Reshaping an antibody Fv against a RelE/ParE family toxin

The target, a type II toxin-antitoxin system RelE/ParE family toxin from Bacteroidota, has this sequence: MRYKLIIQPEVFEDIQQGIDWYNSRQKGLGKRFFNAVQHEYKTLRVNPGFQVRYDEVKCLPVKKFPYMIHYYINEESKTVVIMGVINTYLNPSIWEKRTGKIN

The starting antibody Fv is: VH: QVQLQQSGAELMKPGASVKISCKATGYTITSGIVEWVKQRPGHGLEWIGEIVPIFNLTHYNEKFKGKATFTADKSSNTAYMQLSSLTSEDSAVYYCARAGLFISPEITYWGQGTSVTVSS VL: DIKMTQSPSSMYASLGERVTITCKASQDVDDYFNWFQQKPGKSPKTLIYRATDLFDGVPSRFSGSGSGQDYSLTISSLEYEDMGIYYCLQQESKPYTFGSGTKLEIK

A model of the two together, with the target as the first chain:
Amino acid sequence: MRYKLIIQPEVFEDIQQGIDWYNSRQKGLGKRFFNAVQHEYKTLRVNPGFQVRYDEVKCLPVKKFPYMIHYYINEESKTVVIMGVINTYLNPSIWEKRTGKIN
Amino acid sequence: QVQLQQSGAELMKPGASVKISCKATGYTITSGIVEWVKQRPGHGLEWIGEIVPIFNLTHYNEKFKGKATFTADKSSNTAYMQLSSLTSEDSAVYYCARAGLFISPEITYWGQGTSVTVSS
Amino acid sequence: DIKMTQSPSSMYASLGERVTITCKASQDVDDYFNWFQQKPGKSPKTLIYRATDLFDGVPSRFSGSGSGQDYSLTISSLEYEDMGIYYCLQQESKPYTFGSGTKLEIK
Repeated sequence: MRYKLIIQPEVFEDIQQGIDWYNSRQKGLGKRFFNAVQHEYKTLRVNPGFQVRYDEVKCLPVKKFPYMIHYYINEESKTVVIMGVINTYLNPSIWEKRTGKIN
Repeated sequence: QVQLQQSGAELMKPGASVKISCKATGYTITSGIVEWVKQRPGHGLEWIGEIVPIFNLTHYNEKFKGKATFTADKSSNTAYMQLSSLTSEDSAVYYCARAGLFISPEITYWGQGTSVTVSS
Repeated sequence: DIKMTQSPSSMYASLGERVTITCKASQDVDDYFNWFQQKPGKSPKTLIYRATDLFDGVPSRFSGSGSGQDYSLTISSLEYEDMGIYYCLQQESKPYTFGSGTKLEIK
């Protein structure tokens, strides 16, 4: 079973910020970060019912990077809505604010 | 309807460079990934690499590092591949193709191909 | 790199015959597996993606099956327009790799 993916605009900025930060640490590390994020999204197509963190918002850790993919699932439309790709050490208010946008 | 229109056939001399264009219509190239594929008679299909235009990221098959260079122009909705230091082994048909970003990496739409012939 | 072993390399079949082409990956590709058809002088056309999903506009006589390392493309009843070269592709791991192709001819 496959799900459609909808990516909130803020997520592209999240990913770009991550790419830029890792490139500033080591040349080529930004594309490794991108690949790690993209690999985790493969899982969301097949098994998006991973961990629940806030109400209906779920989190999927990005392997080898201290980031979490925040998303929710609309089972009726078979759609995964990506809300954020957030560094795990940042203030949680960032993605709490984004969760409020779906209400 | 998604379409990828490639530039026309090229007859090149050894040592030259060529730039192949791939214009997308029916979608915005920043919503996906542009894949590049080489086909030589008797050698089947080879993945050259890809560009992720929204992030300006490139991935190259190790065989083609230093040979191929990818760029994209968001304003013209066009991706490019430059091949440098051409040899007879670079004589092939080159395809661009659309792949999805993130959860849908599968190649779905192909360009018509660009024939590059390097004289020996 | 993931090696894709495609069989047969060529085959003859009769109109209306059921045709099966196989492809084996050297490691698990987790259904990130595609089939393409290429006719002479034309670009490849996507037939099947995600191992089993029929691409828009592809006739229902085409089907994909398999998982893990072993995948098959089946044409339930061969038609003249099905002649061409068929390729498999894995997109689980970069570099993405194609099978060597299967040439299908009508006898």

Numbering runs sequentially along each chain. Antibody residues are marked VH or VL, and unmarked residues belong to the toxin. The site combines helical residues (F12, I15, Q16, I19, K31, F34, N35, Q38, Y41, K42 and R45) with a strand from K4 to I7 and the loop residues R2 and Y3. All structures and binding effects described here are predicted, not measured. Each round modifies the best design so far, called the parent.

The first round combines VH F55T and VH I103D. In CDR-H2, VH F55 rests against I15, Q16, I19 and F34, while VH I103 in CDR-H3 touches L5 and makes a backbone hydrogen bond to R45. The pair is predicted to destabilize the complex. No reliable pose emerges, and this round alone cannot tell which swap is responsible.

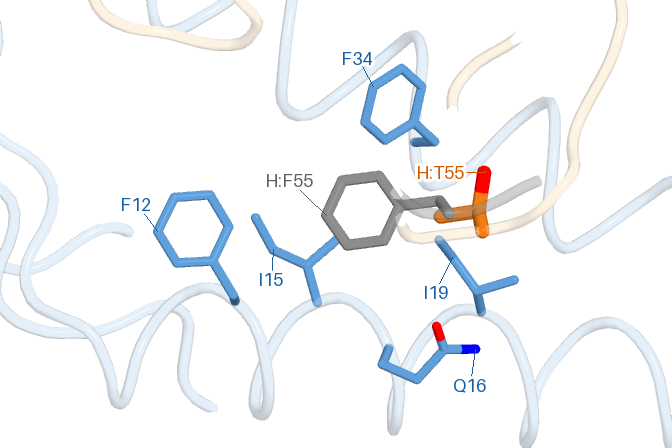
VH F55T near F12, I15, Q16, I19 and F34, with the old side chain gray, the new one orange and toxin residues blue. These views use one predicted model apiece and draw its polar contacts as dashes; the description keeps to bonds found in a majority of the models.

Round two tries VL Y49S, at a framework position with no lasting toxin contact. Relative to the parent, the swap seems to leave predicted complex formation unaffected. Serine makes no steady contact either, and a salt bridge from VL E92 to K42 disappears without evident cost.

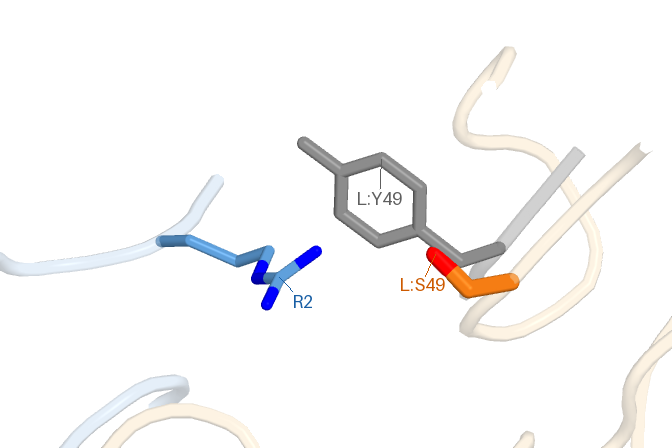
VL Y49S with R2.

Round three pairs VH F102E with VH S104D. VH F102 sits among I7, I15, F34, Q38 and Y41, whereas VH S104 only grazes R45. Predicted binding stays about where it was. The glutamate touches just F12, and the aspartate forms a salt bridge with R45. That charge pair may offset the lost aromatic packing, but the parent is retained.

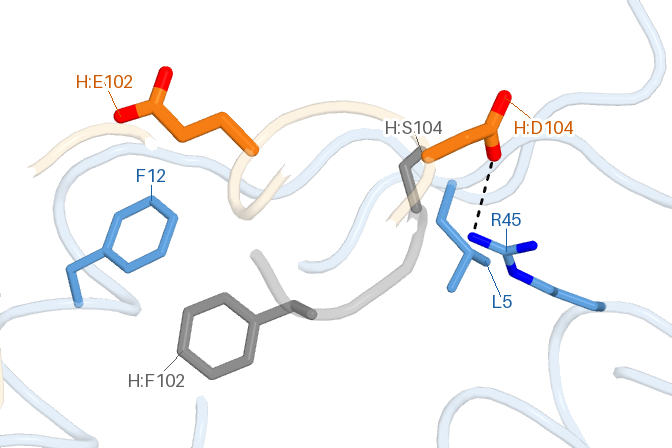
VH F102E and VH S104D with L5, F12 and R45.

Round four takes VH I103D alone, replacing the isoleucine that touches L5. The complex is likely tighter than the parent's, and the swap is carried forward. The backbone bond to R45 survives, the L5 contact goes, and VH L101 gains a backbone hydrogen bond to Q38. An acid may suit the basic surroundings or let the loop settle differently. This result also points to VH F55T as the liability in round one.

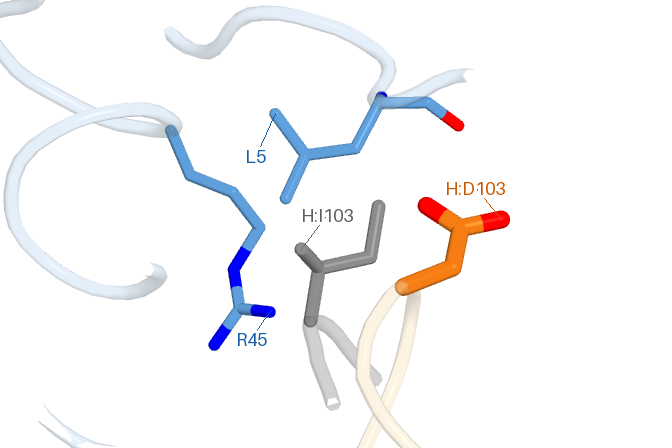
VH I103D with L5 and R45.

Round five makes VH L101R, where the leucine lies against F34 and bonds to Q38 through the backbone. This variant is expected to bind much worse, and it yields no dependable pose. A long, positively charged side chain is probably a poor partner for the hydrophobic surface around F34.

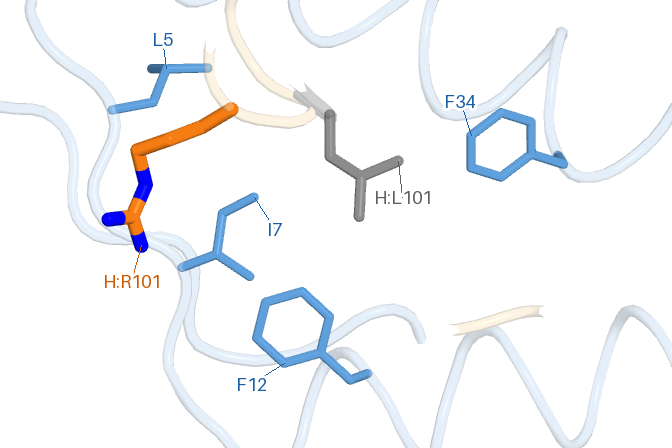
VH L101R near L5, I7, F12 and F34.

Round six tests VL Y32D in CDR-L1, where the tyrosine leans on K42. The swap leaves the modelled complex about as stable as before and is not kept. Both the new aspartate and VL D30 form salt bridges with K42, but VH F102 loses Q38 and VH D103 loses its bond to R45. Gains and losses may cancel.

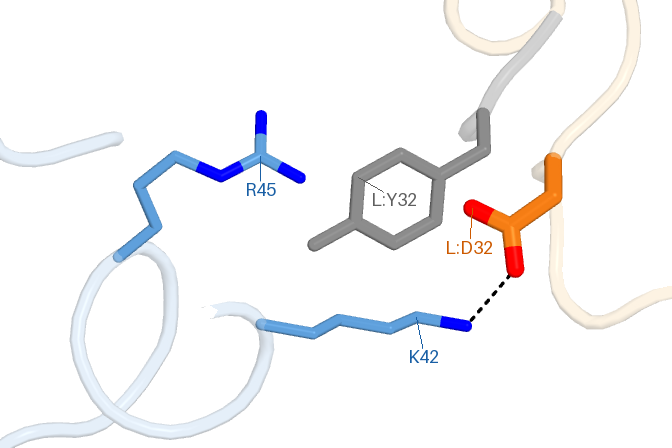
VL Y32D with K42 and R45.

Round seven combines VH L57F and VH P105F. The leucine contacts I19, K31 and F34, and the proline just brushes R45. Relative to the parent, the pair seems to disfavor complex formation in the model. VH F57 keeps the same partners and VH F105 spreads across Q38, Y41, K42 and R45, yet hydrogen bonds from VH D103 to R45 and from VL K94 to N35 vanish. Added bulk or the loss of proline's rigidity could be responsible.

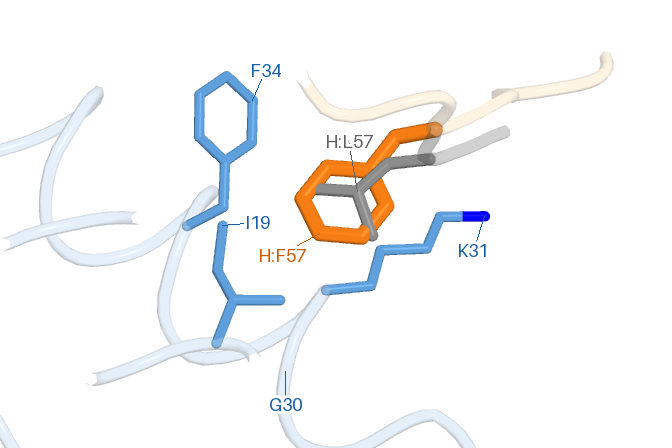
VH L57F with I19, G30, K31 and F34.

Round eight pairs VH G32S with VL E92D. The glycine has no steady toxin contact, and the glutamate now only skims H39 and K42. Computed binding is essentially unchanged, so the parent stays. Neither new residue engages the toxin, while VL D30 picks up a salt bridge with K42, perhaps standing in for the shortened acid.

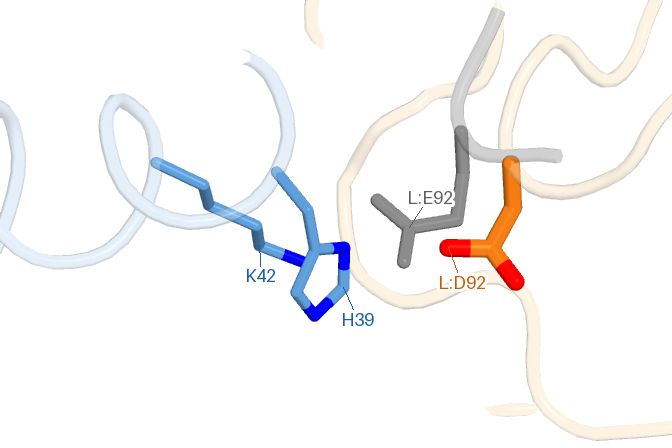
VL E92D with H39 and K42.

Round nine makes VH D103Y, where the aspartate's contribution is a backbone bond to R45. The complex is likely looser than the parent's. Tyrosine keeps that bond and adds packing on K4 and L5, but the VH L101 bond to Q38 is lost. As the isoleucine design also lacks this bond, a small acid may support the loop's shape better than a bulky residue.

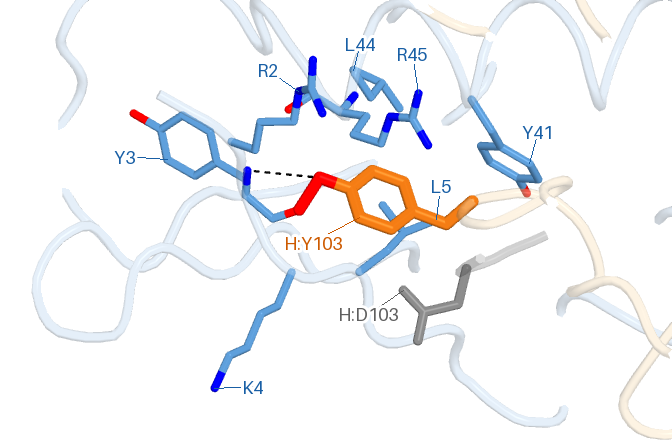
VH D103Y with the stretch from R2 to L5, plus Y41, L44 and R45.

Round ten joins VH F102Y to VL Y32D. The phenylalanine contacts I7, I15, F34, Q38 and Y41, and the VL tyrosine rests on K42. This variant is predicted to bind better and becomes the parent. VH Y102 lies against I7, F12 and Y41 with a backbone bond to R45, VH F55 reaches F12, and VL D30 and VL D32 both pair with K42. Since VL Y32D alone was neutral, the gain probably needs VH F102Y, either by itself or in partnership.

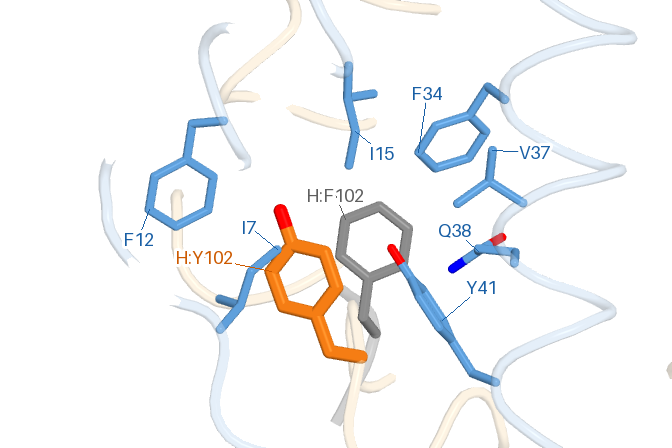
VH F102Y with I7, F12, I15, F34, V37, Q38 and Y41.

Round eleven tries VH V52I, at a valine that touches F34. The swap is predicted to destabilize the complex severely. Isoleucine still meets F34, but VH H59 loses its contact with that ring and VH L101 loses its bond to Q38. The space seems so snug that one extra carbon displaces the neighbors.

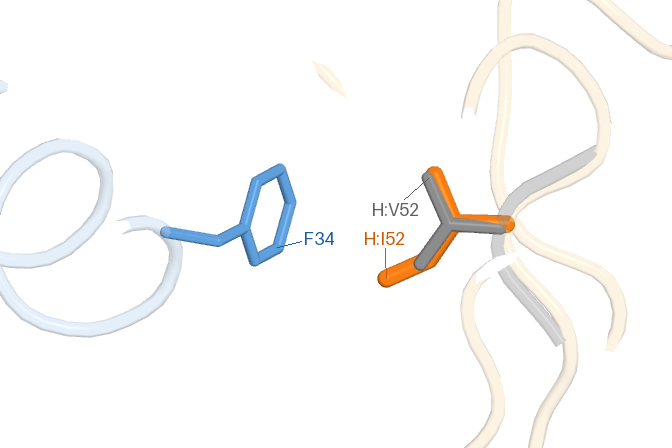
VH V52I with F34.

Round twelve combines VH F55L and VH L101V. The phenylalanine covers F12, I15, Q16, I19 and F34, while the leucine touches F34 and bonds to Q38. Relative to the parent, the pair seems to strongly disfavor complex formation, and no convincing pose is predicted. Both replacements are hydrophobic but smaller, so they may underfill the interface, though their effects cannot be separated.

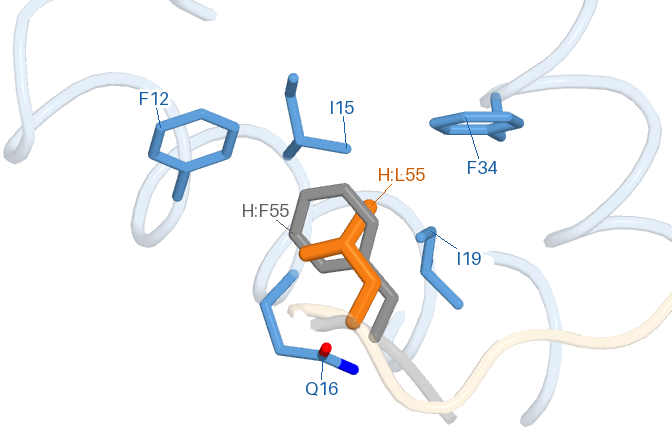
VH F55L near F12, I15, Q16, I19 and F34.

Round thirteen pairs VH V52I, beside F34, with VL E92Y, whose glutamate forms a salt bridge with K42 in this parent. Predicted binding gets much worse. The tyrosine makes a backbone bond to K42, but the VL D30 salt bridge and the VH L101 bond to Q38 are lost. VH V52I was similarly damaging alone, so little can be concluded about VL E92Y.

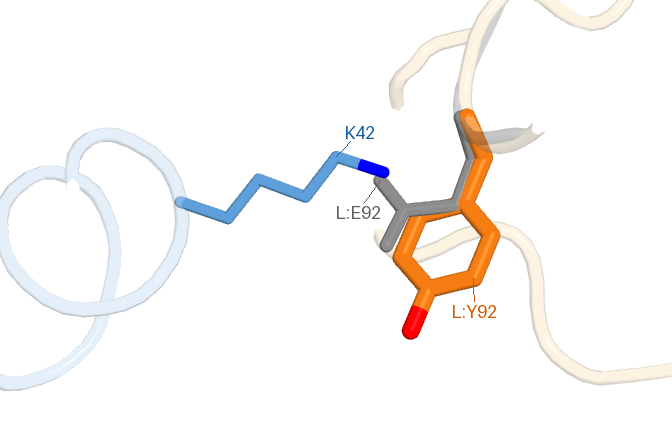
VL E92Y with K42, the old binder overlaid on the new pose.

Round fourteen makes VH F55N, replacing the ring that spans F12, I15, Q16, I19 and F34. The complex is likely far looser than the parent's, and no trustworthy pose is found. Asparagine is small and polar. Together with the threonine and leucine variants, it suggests that this patch needs a broad aromatic surface.

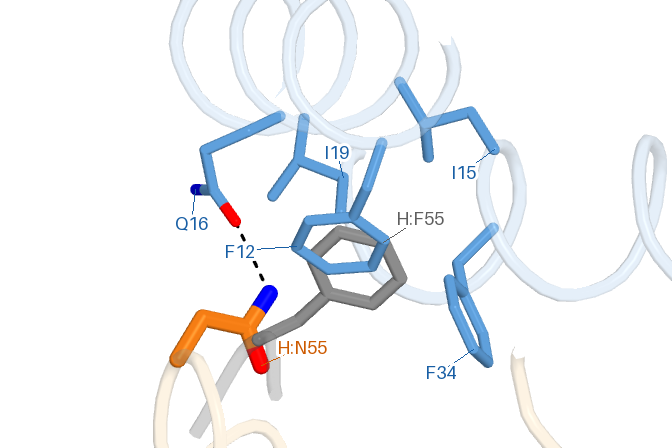
VH F55N near F12, I15, Q16, I19 and F34.

Round fifteen combines VH E50D with VL E92Y. The VH glutamate has no steady toxin contact, and the VL glutamate pairs with K42. This variant is expected to bind better, and both swaps are carried forward. Neither new residue holds a steady contact, and the VL K94 bond to N35 disappears. The contacts do not explain the gain, and neither swap can take sole credit.

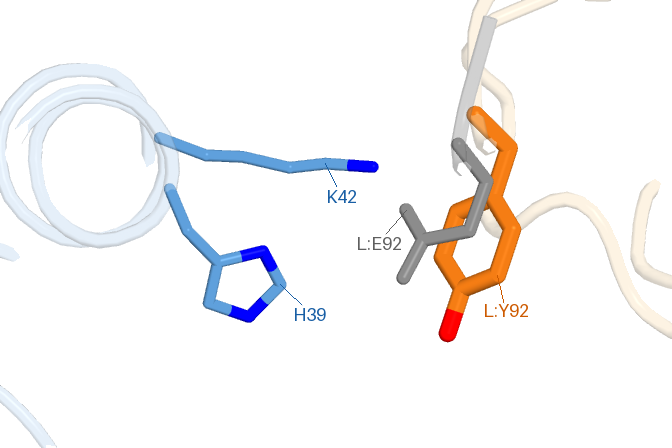
VL E92Y with H39 and K42.

Round sixteen tests VH I107K, at a CDR-H3 isoleucine with no lasting toxin contact. The swap destabilizes the modelled complex and is dropped. Lysine stays clear of the toxin too, but VH D103 loses a contact with L5 that it has in this parent. The effect may be indirect, through the shape of the loop.

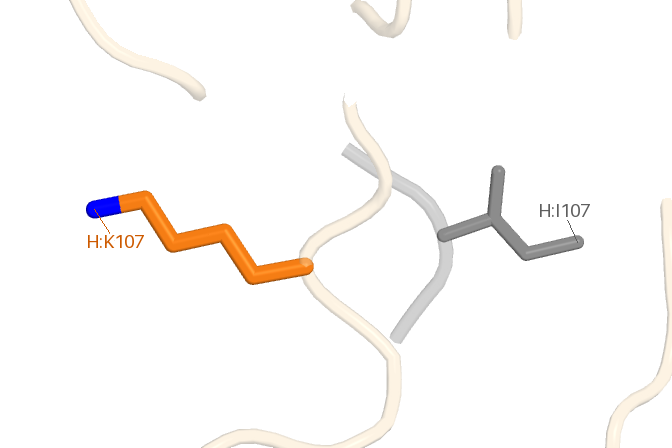
VH I107K with the old binder overlaid on the new pose and no toxin residue close enough to draw.

The best design overall comes from round fifteen and carries VH E50D, VH F102Y, VH I103D, VL Y32D and VL E92Y. It is predicted to bind far better than the starting Fv, although confidence in its modelled interface is only moderate.

Its sequences are: VH: QVQLQQSGAELMKPGASVKISCKATGYTITSGIVEWVKQRPGHGLEWIGDIVPIFNLTHYNEKFKGKATFTADKSSNTAYMQLSSLTSEDSAVYYCARAGLYDSPEITYWGQGTSVTVSS VL: DIKMTQSPSSMYASLGERVTITCKASQDVDDDFNWFQQKPGKSPKTLIYRATDLFDGVPSRFSGSGSGQDYSLTISSLEYEDMGIYYCLQQYSKPYTFGSGTKLEIK

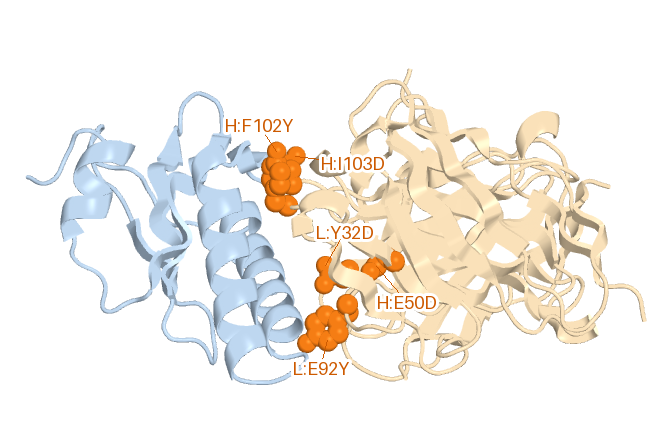
The final complex, with the toxin pale blue, the Fv pale orange and side chains that differ from the start as orange spheres.

For this toxin, the predictions favor a closely fitted hydrophobic center around F12, I15, I19 and F34. It is served by an aromatic ring at VH 55, a compact valine at VH 52 and leucines at VH 57 and VH 101. Toward the strand and R45, they favor aspartate at VH 103 and tyrosine at VH 102, the latter tested only alongside VL Y32D. Acids at VL 30, VL 32 and VL 53 complement K42 and R2, although extra salt bridges alone do not ensure a gain.

The predictions argue against shrinking VH 55, enlarging VH 52, placing a bulky ring at VH 103 or introducing positive charge at VH 101 or VH 107. Throughout, a good fit around F34 appears to matter more than simply touching more of the toxin.